# Nanobody binding at a helical surface of a Hymenobacter response regulator

This site on a Hymenobacter response regulator mixes aromatic and aliphatic side chains with glutamines and glutamates, mostly on helices. A binder has to cover the nonpolar surface while leaving the polar groups with partners or access to water. All structures and binding effects described here are computed, and none has been measured.

Target sequence: MLPFHVLLIEDACIFQYGLSWQLAAWGFQHVVVASTSQEAVRAAARQRPDLILVSASLKGTPGGLETVRLIQQQYASLIPVLVLQDYRPGGEPQVLPSQLLNYRCLPKPPTVEELQEGVELSIRDLALATVS

Starting nanobody: QVQLVESGGGLVQAGGSLRLSCAASGYSISLLSVGWYRQAPGKERELVAGIGRDGDSIYYADSVKGRFTISRDNAKNTVYLQMNSLKPEDTAVYYCAAPDPRYFPKMYWGQGTQVTVSS

Folding the sequences together gives this model.
């Protein structure tokens, strides 16, 4: 899995460290954490992410979803996104981020199985977009 | 094929200690990142502690930080979880697991060991 860049946009340290560790354990050697919208945009400008994980509850202005929209605009919106959010009772996402392209929703925190599937599907989507 | 076997679970009173072992076979533990996960009744499985193959990438969940210590003994091909100051809320089945270092998304899971902490 050669150089695959992950941008994690999350301001809650407890979730940052667990997610970063799990990604690193899977062999993702390039995980950049951004705790604010400004940090995320700067990180994306320095290095195009191949995958973005974003907290829907990111504090500040702009919030997490708008921050990702700005990043996708910068790179013509081919970057897959995993949106981390609280779910309604019964397992439905609270918000569908219709303003984003190429996204999937995960609970916050995701189980290891949920995170694994989300990452696997995002890699597959990226591979399909590259071929076409 | 990697196999992982947990041991060291049991019944313990609150405030007590247990040491869990995760013995690997079929592969060197020095080349794996190993996590301890737990699943309490009616809850989702959660990552509790992790140790990277370099030994310096150590993670603890906030609920166990300062009470649990993860370590690795490469000569014994084993990862340990030392659990101190145990609380009833630590009651769970504990699993060790490691991602395949070459074949994402493959994970190797142990069968689990029960830890029960009585009040």
């Amino acid at each position: 899995m050669l150089p695959f860049h992950v941008l994690l946009i999350e301001d809650a340290c407890i979730f940052q460290y667990g997610l970063s560790w799990q990604l690193a354990a899977w062999g993702f050697q390039h995980v950049v954490v951004a705790s604010t919208s400004q940090e995320a945009v700067r990180a994306a400008a320095r290095q195009r992410p191949d995958l973005i994980l974003v907290s829907a509850s990111l504090k500040g202005t702009p919030g997490g979803l708008e921050t990702v929209r700005l990043i996708q605009q910068q790179y013509a919106s081919l970057i897959p996104v995993l949106v981390l959010q609280d779910y309604r009772p019964g397992g439905e996402p609270q918000v569908l981020p219709s303003q984003l392209l190429n996204y999937r929703c995960l609970p916050k925190p995701p189980t290891v199985e949920e995170l694994q599937e989300g990452v696997e599907l995002s890699i597959r989507d990226l591979a399909l977009a590259t071929v076409s | 094929q990697v196999q992982l076997v947990e041991s060291g679970g049991g019944l313990v009173q609150a405030g007590g200690s247990l040491r869990l072992s995760c013995a690997a076979s079929g592969y060197s533990i020095s080349l794996l990142s190993v996590g301890w996960y737990r699943q309490a009744p009616g809850k989702e499985r959660e990552l509790v502690a992790g140790i990277g193959r370099d030994g310096d990438s150590i993670y603890y969940a906030d609920s166990v930080k300062g009470r649990f210590t993860i370590s690795r003994d490469n000569a014994k091909n084993t990862v340990y979880l030392q659990m101190n100051s145990l609380k009833p809320e630590d009651t769970a089945v504990y699993y060790c697991a490691a991602p395949d270092p070459r074949y994402f998304p493959k994970m190797y899971w142990g069968q689990g060991t029960q830890v029960t902490v009585s009040s």

Numbering runs sequentially along each chain and follows no antibody scheme. Each candidate is made from the parent, meaning the best design so far, and is compared with it.

## CDR contacts across the site

As a variant of the parent, Gly35Ser is predicted to be a far weaker binder. Gly35 in CDR1 only grazes target Trp21, and with serine the nanobody has no reliable docked position. There may be too little room for a side chain here. Glycine stays.

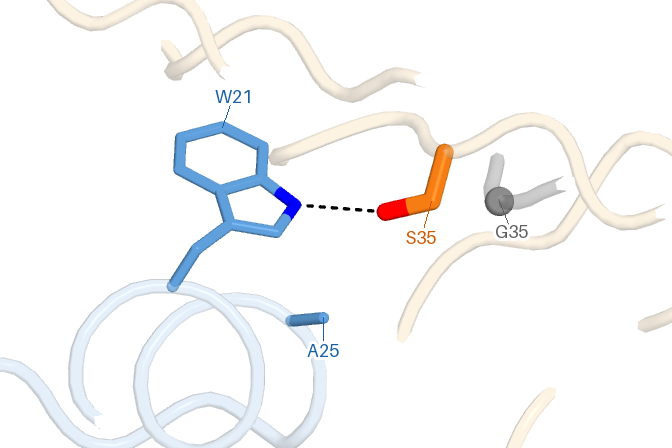
Gly35Ser beside target Trp21 and Ala25, with the old residue in gray, the new one in orange and target residues in blue. These views use one predicted model apiece and draw its polar contacts as dashes; the discussion ignores those that don't recur across predictions.

Relative to the parent, Arg53Val seems to strongly disfavor complex formation in the model. Arg53 in CDR2 lightly contacts target Ala24, Ala25 and Gly27, whereas the valine variant cannot be placed with confidence. Such faint contacts do not explain so large a loss. The mutation is dropped.

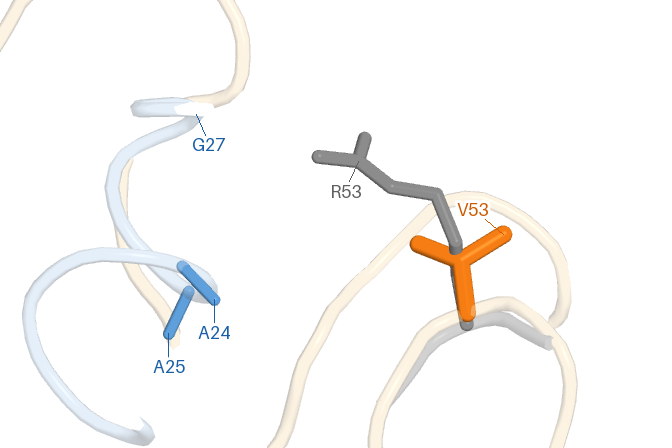
Arg53Val, overlaid on the parent's pose, near target Ala24, Ala25 and Gly27.

Much weaker binding is computed for Tyr59Ile. The CDR2 tyrosine rests against target Tyr17, Gly18 and Trp21, and no convincing complex emerges with isoleucine. A flat ring probably covers the surface over the target's glycine better than a short, branched chain can. Tyrosine is retained.

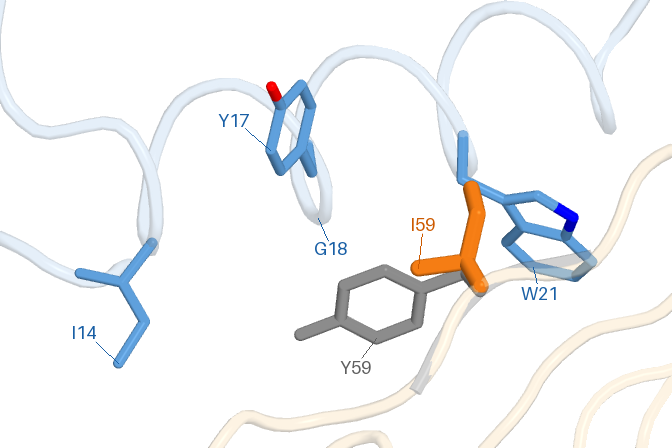
Tyr59Ile, overlaid on the parent's pose, with target Ile14, Tyr17, Gly18 and Trp21.

Pro105Arg is expected to make a far weaker binder than the parent. Pro105 in CDR3 lies against target Gln116 and Glu120, and its backbone hydrogen-bonds to that glutamine. Arginine could in principle pair with the glutamate, yet the variant has no dependable binding mode. Proline, which may hold the loop in shape, is kept.

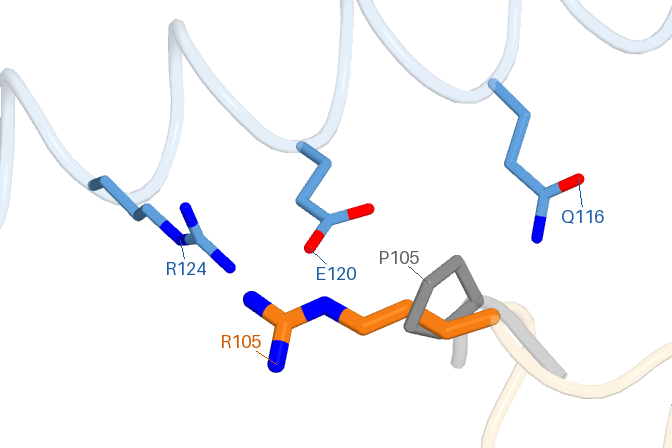
Pro105Arg with target Gln116, Glu120 and Arg124.

Gly50Val is predicted to disfavor complex formation heavily. Gly50 in CDR2 just reaches target Trp21, and the valine variant's placement is uncertain. A branched side chain plausibly takes space that the indole ring needs. The starting design remains the parent.

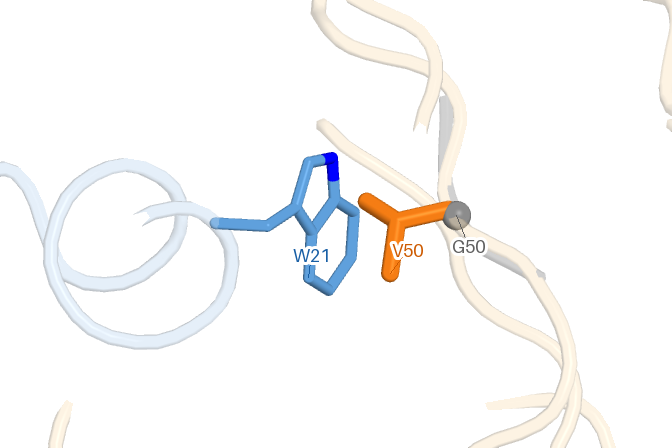
Gly50Val, overlaid on the parent's pose, beside target Trp21.

## Around target Trp21 and Ala25

Tighter binding is computed for Ser33Ala. This CDR1 residue sits against target Ala25 both before and after the mutation. Removing the hydroxyl likely gives the target's methyl group a better nonpolar partner and lowers the cost of shedding water. This candidate becomes the parent.

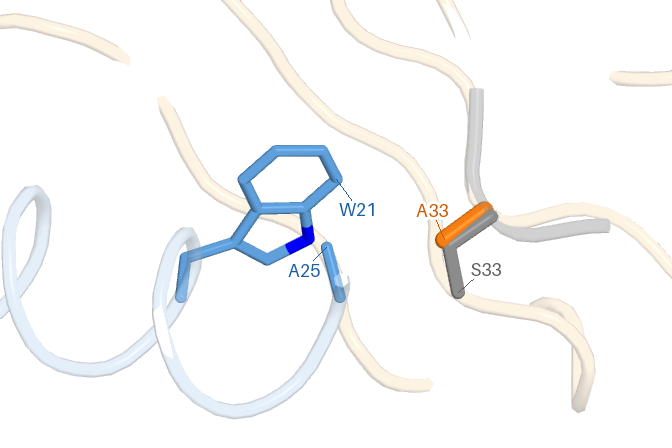
Ser33Ala with target Trp21 and Ala25.

As a variant of that parent, Ser57Gly is a stronger predicted binder. Ser57 in CDR2 makes a backbone hydrogen bond to target Trp21, while glycine keeps only a glancing contact. The contacts do not account for the gain, though glycine may let the loop adopt a more comfortable backbone geometry. Gly57 is carried forward with Ala33.

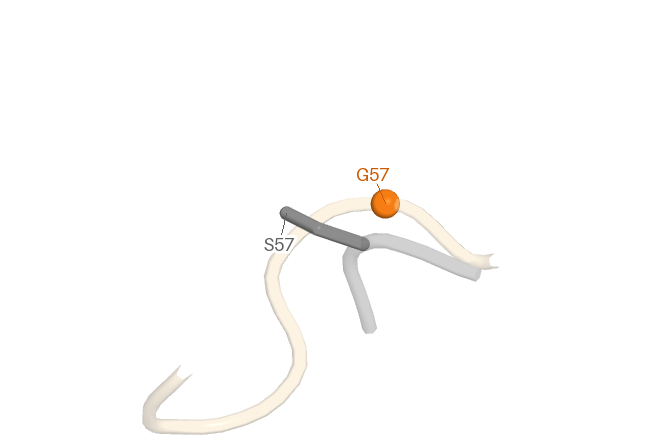
Ser57Gly, with no target residue near enough to be drawn.

In the model, Gly35Leu seems to strongly disfavor the complex. The glycine's light contact with target Trp21 gives way to an unresolved binding mode. Since small, polar serine and large, nonpolar leucine both fare badly, the constraint is probably space or backbone geometry rather than polarity. The parent is unchanged.

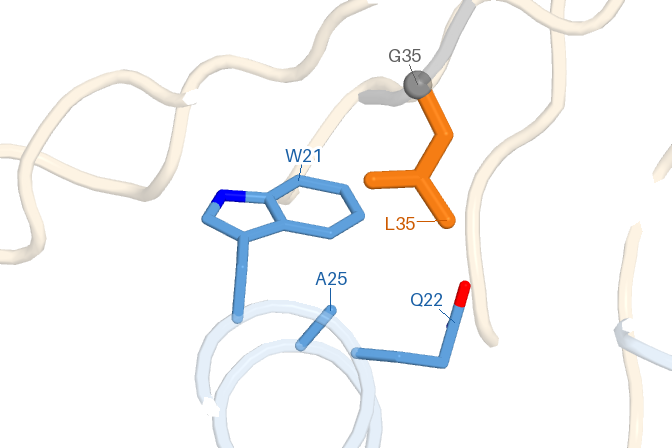
Gly35Leu, overlaid on the parent's pose, with target Trp21, Gln22 and Ala25.

## CDR3 and target Ala25 and Trp26

For Pro99Ser, computed binding is much weaker. Pro99 in CDR3 nestles against target Ala25 and Trp26, and the serine variant does not dock reliably. In this parent, the ring's nonpolar surface or its rigidity appears to matter, and the mutation is not taken up.

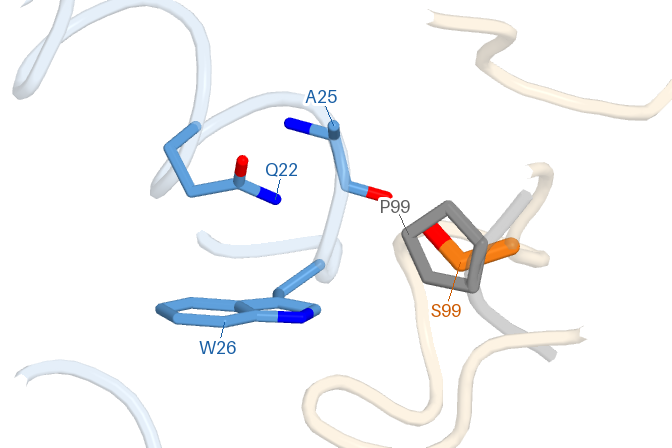
Pro99Ser, overlaid on the parent's pose, with target Gln22, Ala25 and Trp26.

Gly57Ser + Pro99Ser + Tyr103Arg is predicted to be a far weaker binder than the parent. Ser57 recovers its backbone hydrogen bond to target Trp21, and Ser99 trades the proline's packing for a hydrogen bond to the backbone of target Ala25. CDR3 position 103 has no persistent target contact with either side chain. Added hydrogen bonds evidently do not guarantee a better prediction, and the combination is set aside.

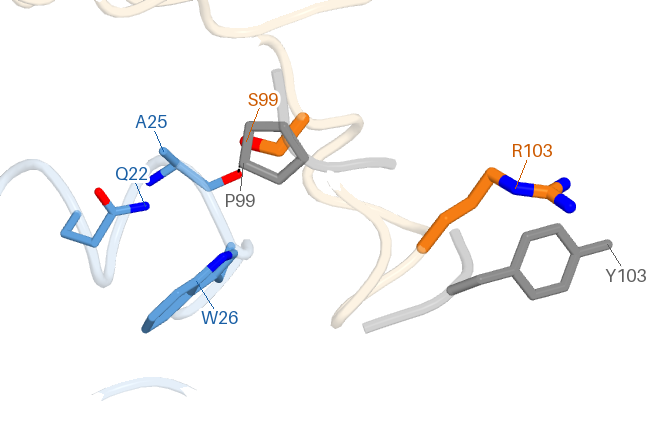
Pro99Ser and Tyr103Arg with target Gln22, Ala25 and Trp26.

Relative to the parent, Tyr103Arg alone seems to leave modelled complex formation about the same. Neither residue engages the target steadily, which fits the outcome and suggests that the preceding loss comes mainly from the other mutations. The parent keeps Tyr103.

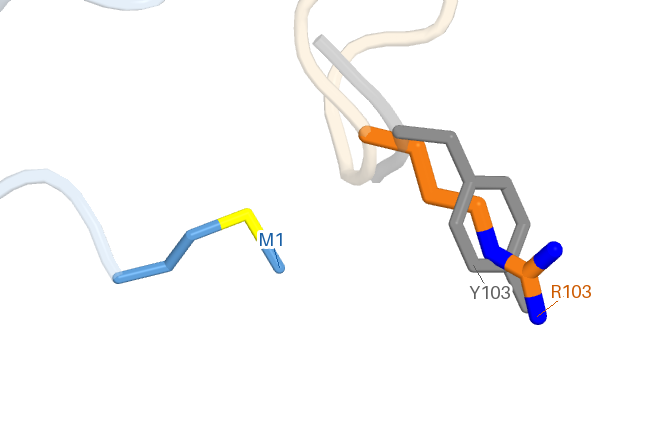
Tyr103Arg with target Met1.

## CDR2 and neighboring contacts along the Trp21 helix

Far weaker binding is computed for Arg53Phe. In the current parent, Arg53 hydrogen-bonds to the backbone of target Ala24, while the phenylalanine variant yields no trustworthy complex. Taken with the valine result, this suggests that a purely hydrophobic side chain suits the position poorly. The candidate is discarded.

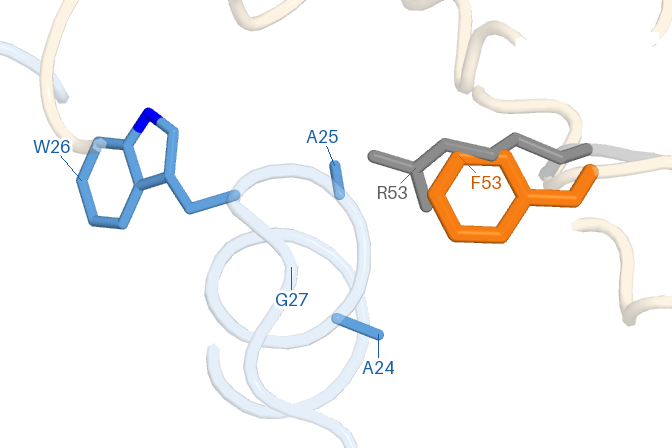
Arg53Phe with target Ala24, Ala25, Trp26 and Gly27.

Gly50Ile is expected to be a much weaker binder than the parent. Glycine again brushes target Trp21, and isoleucine, like valine, leaves the nanobody without a well-defined placement. Both results are consistent with crowding of the indole, and Gly50 stays.

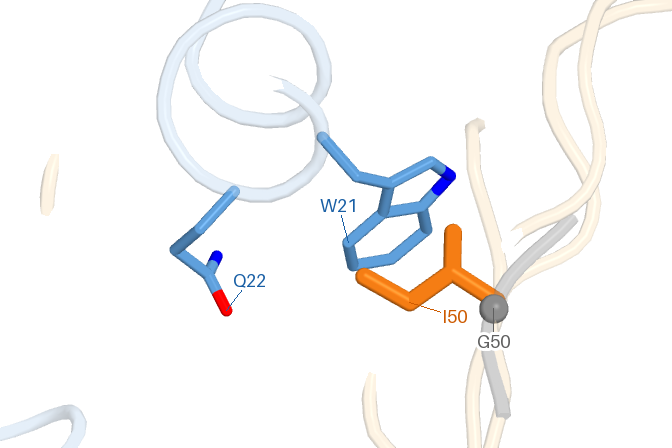
Gly50Ile, overlaid on the parent's pose, with target Trp21 and Gln22.

Relative to the parent, Arg53Thr + Gly57Asn + Pro99Ser is predicted to favor complex formation. Thr53 gives up the arginine's bond to target Ala24 and makes no lasting contact. Asn57 forms a backbone hydrogen bond to target Trp21, which glycine only skims. Ser99 touches target Ala25 and Trp26 more lightly than proline does, and binder Met107 gains packing against target Val112.

No single mutation can be credited. Pro99Ser is very costly alone, so its effect seems to depend on the surrounding sequence, perhaps through a small shift in how the loops sit. All three mutations pass into the new parent.

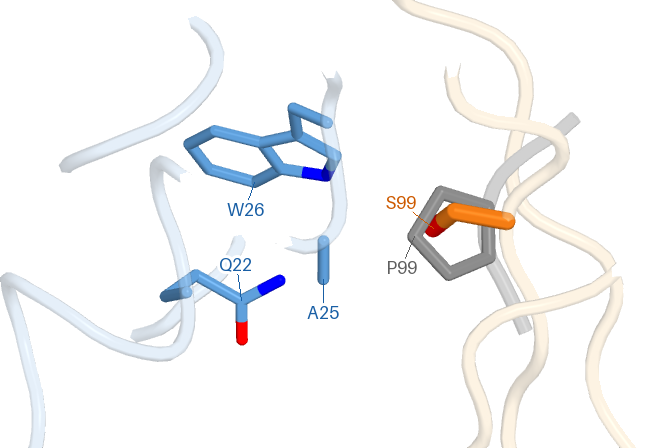
Pro99Ser, from the triple mutation, with target Gln22, Ala25 and Trp26.

Computed binding is much weaker for Ile58Thr. Ile58 in CDR2 has a marginal contact with target Trp21 that threonine does not sustain. Binder Tyr59 loses its hydrogen bond to the backbone of target Gln16 and comes to lie against target Tyr17, while binder Ser99 gains a hydrogen bond to the backbone of target Ala25. Isoleucine may therefore act indirectly, by positioning its neighbors, and it is retained.

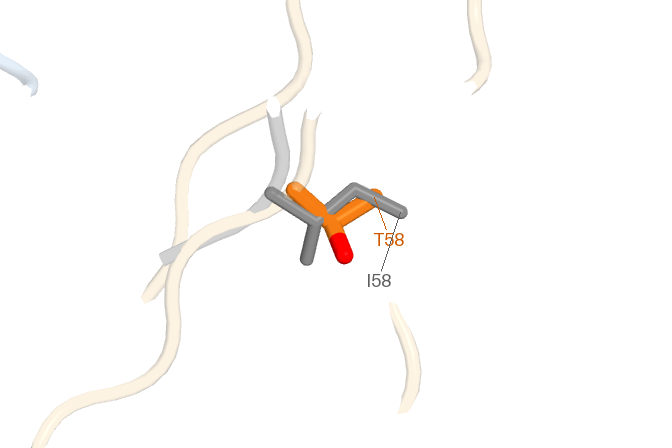
Ile58Thr, with no target residue near enough to be drawn.

## The interface as a whole

The best design overall is Ser33Ala + Arg53Thr + Ser57Asn + Pro99Ser, which is predicted to bind far better than the starting nanobody and has a confidently modelled interface.

Final sequence: QVQLVESGGGLVQAGGSLRLSCAASGYSISLLAVGWYRQAPGKERELVAGIGTDGDNIYYADSVKGRFTISRDNAKNTVYLQMNSLKPEDTAVYYCAASDPRYFPKMYWGQGTQVTVSS

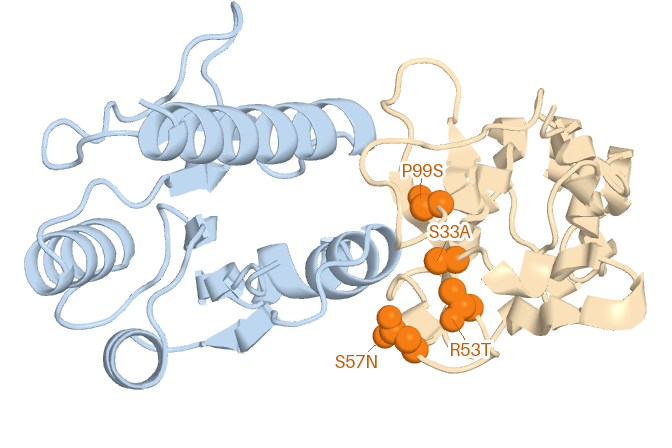
The final complex, with the target in pale blue, the binder in pale orange and side chains that differ from the start as orange spheres.

The predictions favor a binder that surrounds target Trp21 without crowding it. On the nanobody, that means glycine at 35 and 50, nonpolar Leu47 and Ile58, and aromatic Tyr59. Alanine at 33 suits target Ala25. Glycine is preferred to serine at binder position 57, while polar Thr53, Asn57 and Ser99 are supported only as a set.

In CDR3, the modelled interface uses rigid Pro105 against target Gln116 and Glu120, and Met107 against target Trp26 and Val112. The ring of binder Phe104 spans target Trp26, Phe28, Gln116, Val119, Glu120 and Ile123. From the framework, Tyr37 and Trp109 cover target Val112, Tyr37 hydrogen-bonds to target Gln22, Glu44 meets target Thr111, and Arg45 forms a salt bridge with target Glu113. The framework contacts, Phe104 and Met107 are untested by mutation.

The predictions argue against adding side chains at binder positions 35 or 50, placing a hydrophobic residue at 53, threonine at 58, isoleucine at 59 or arginine at 105, and introducing Ser99 on its own.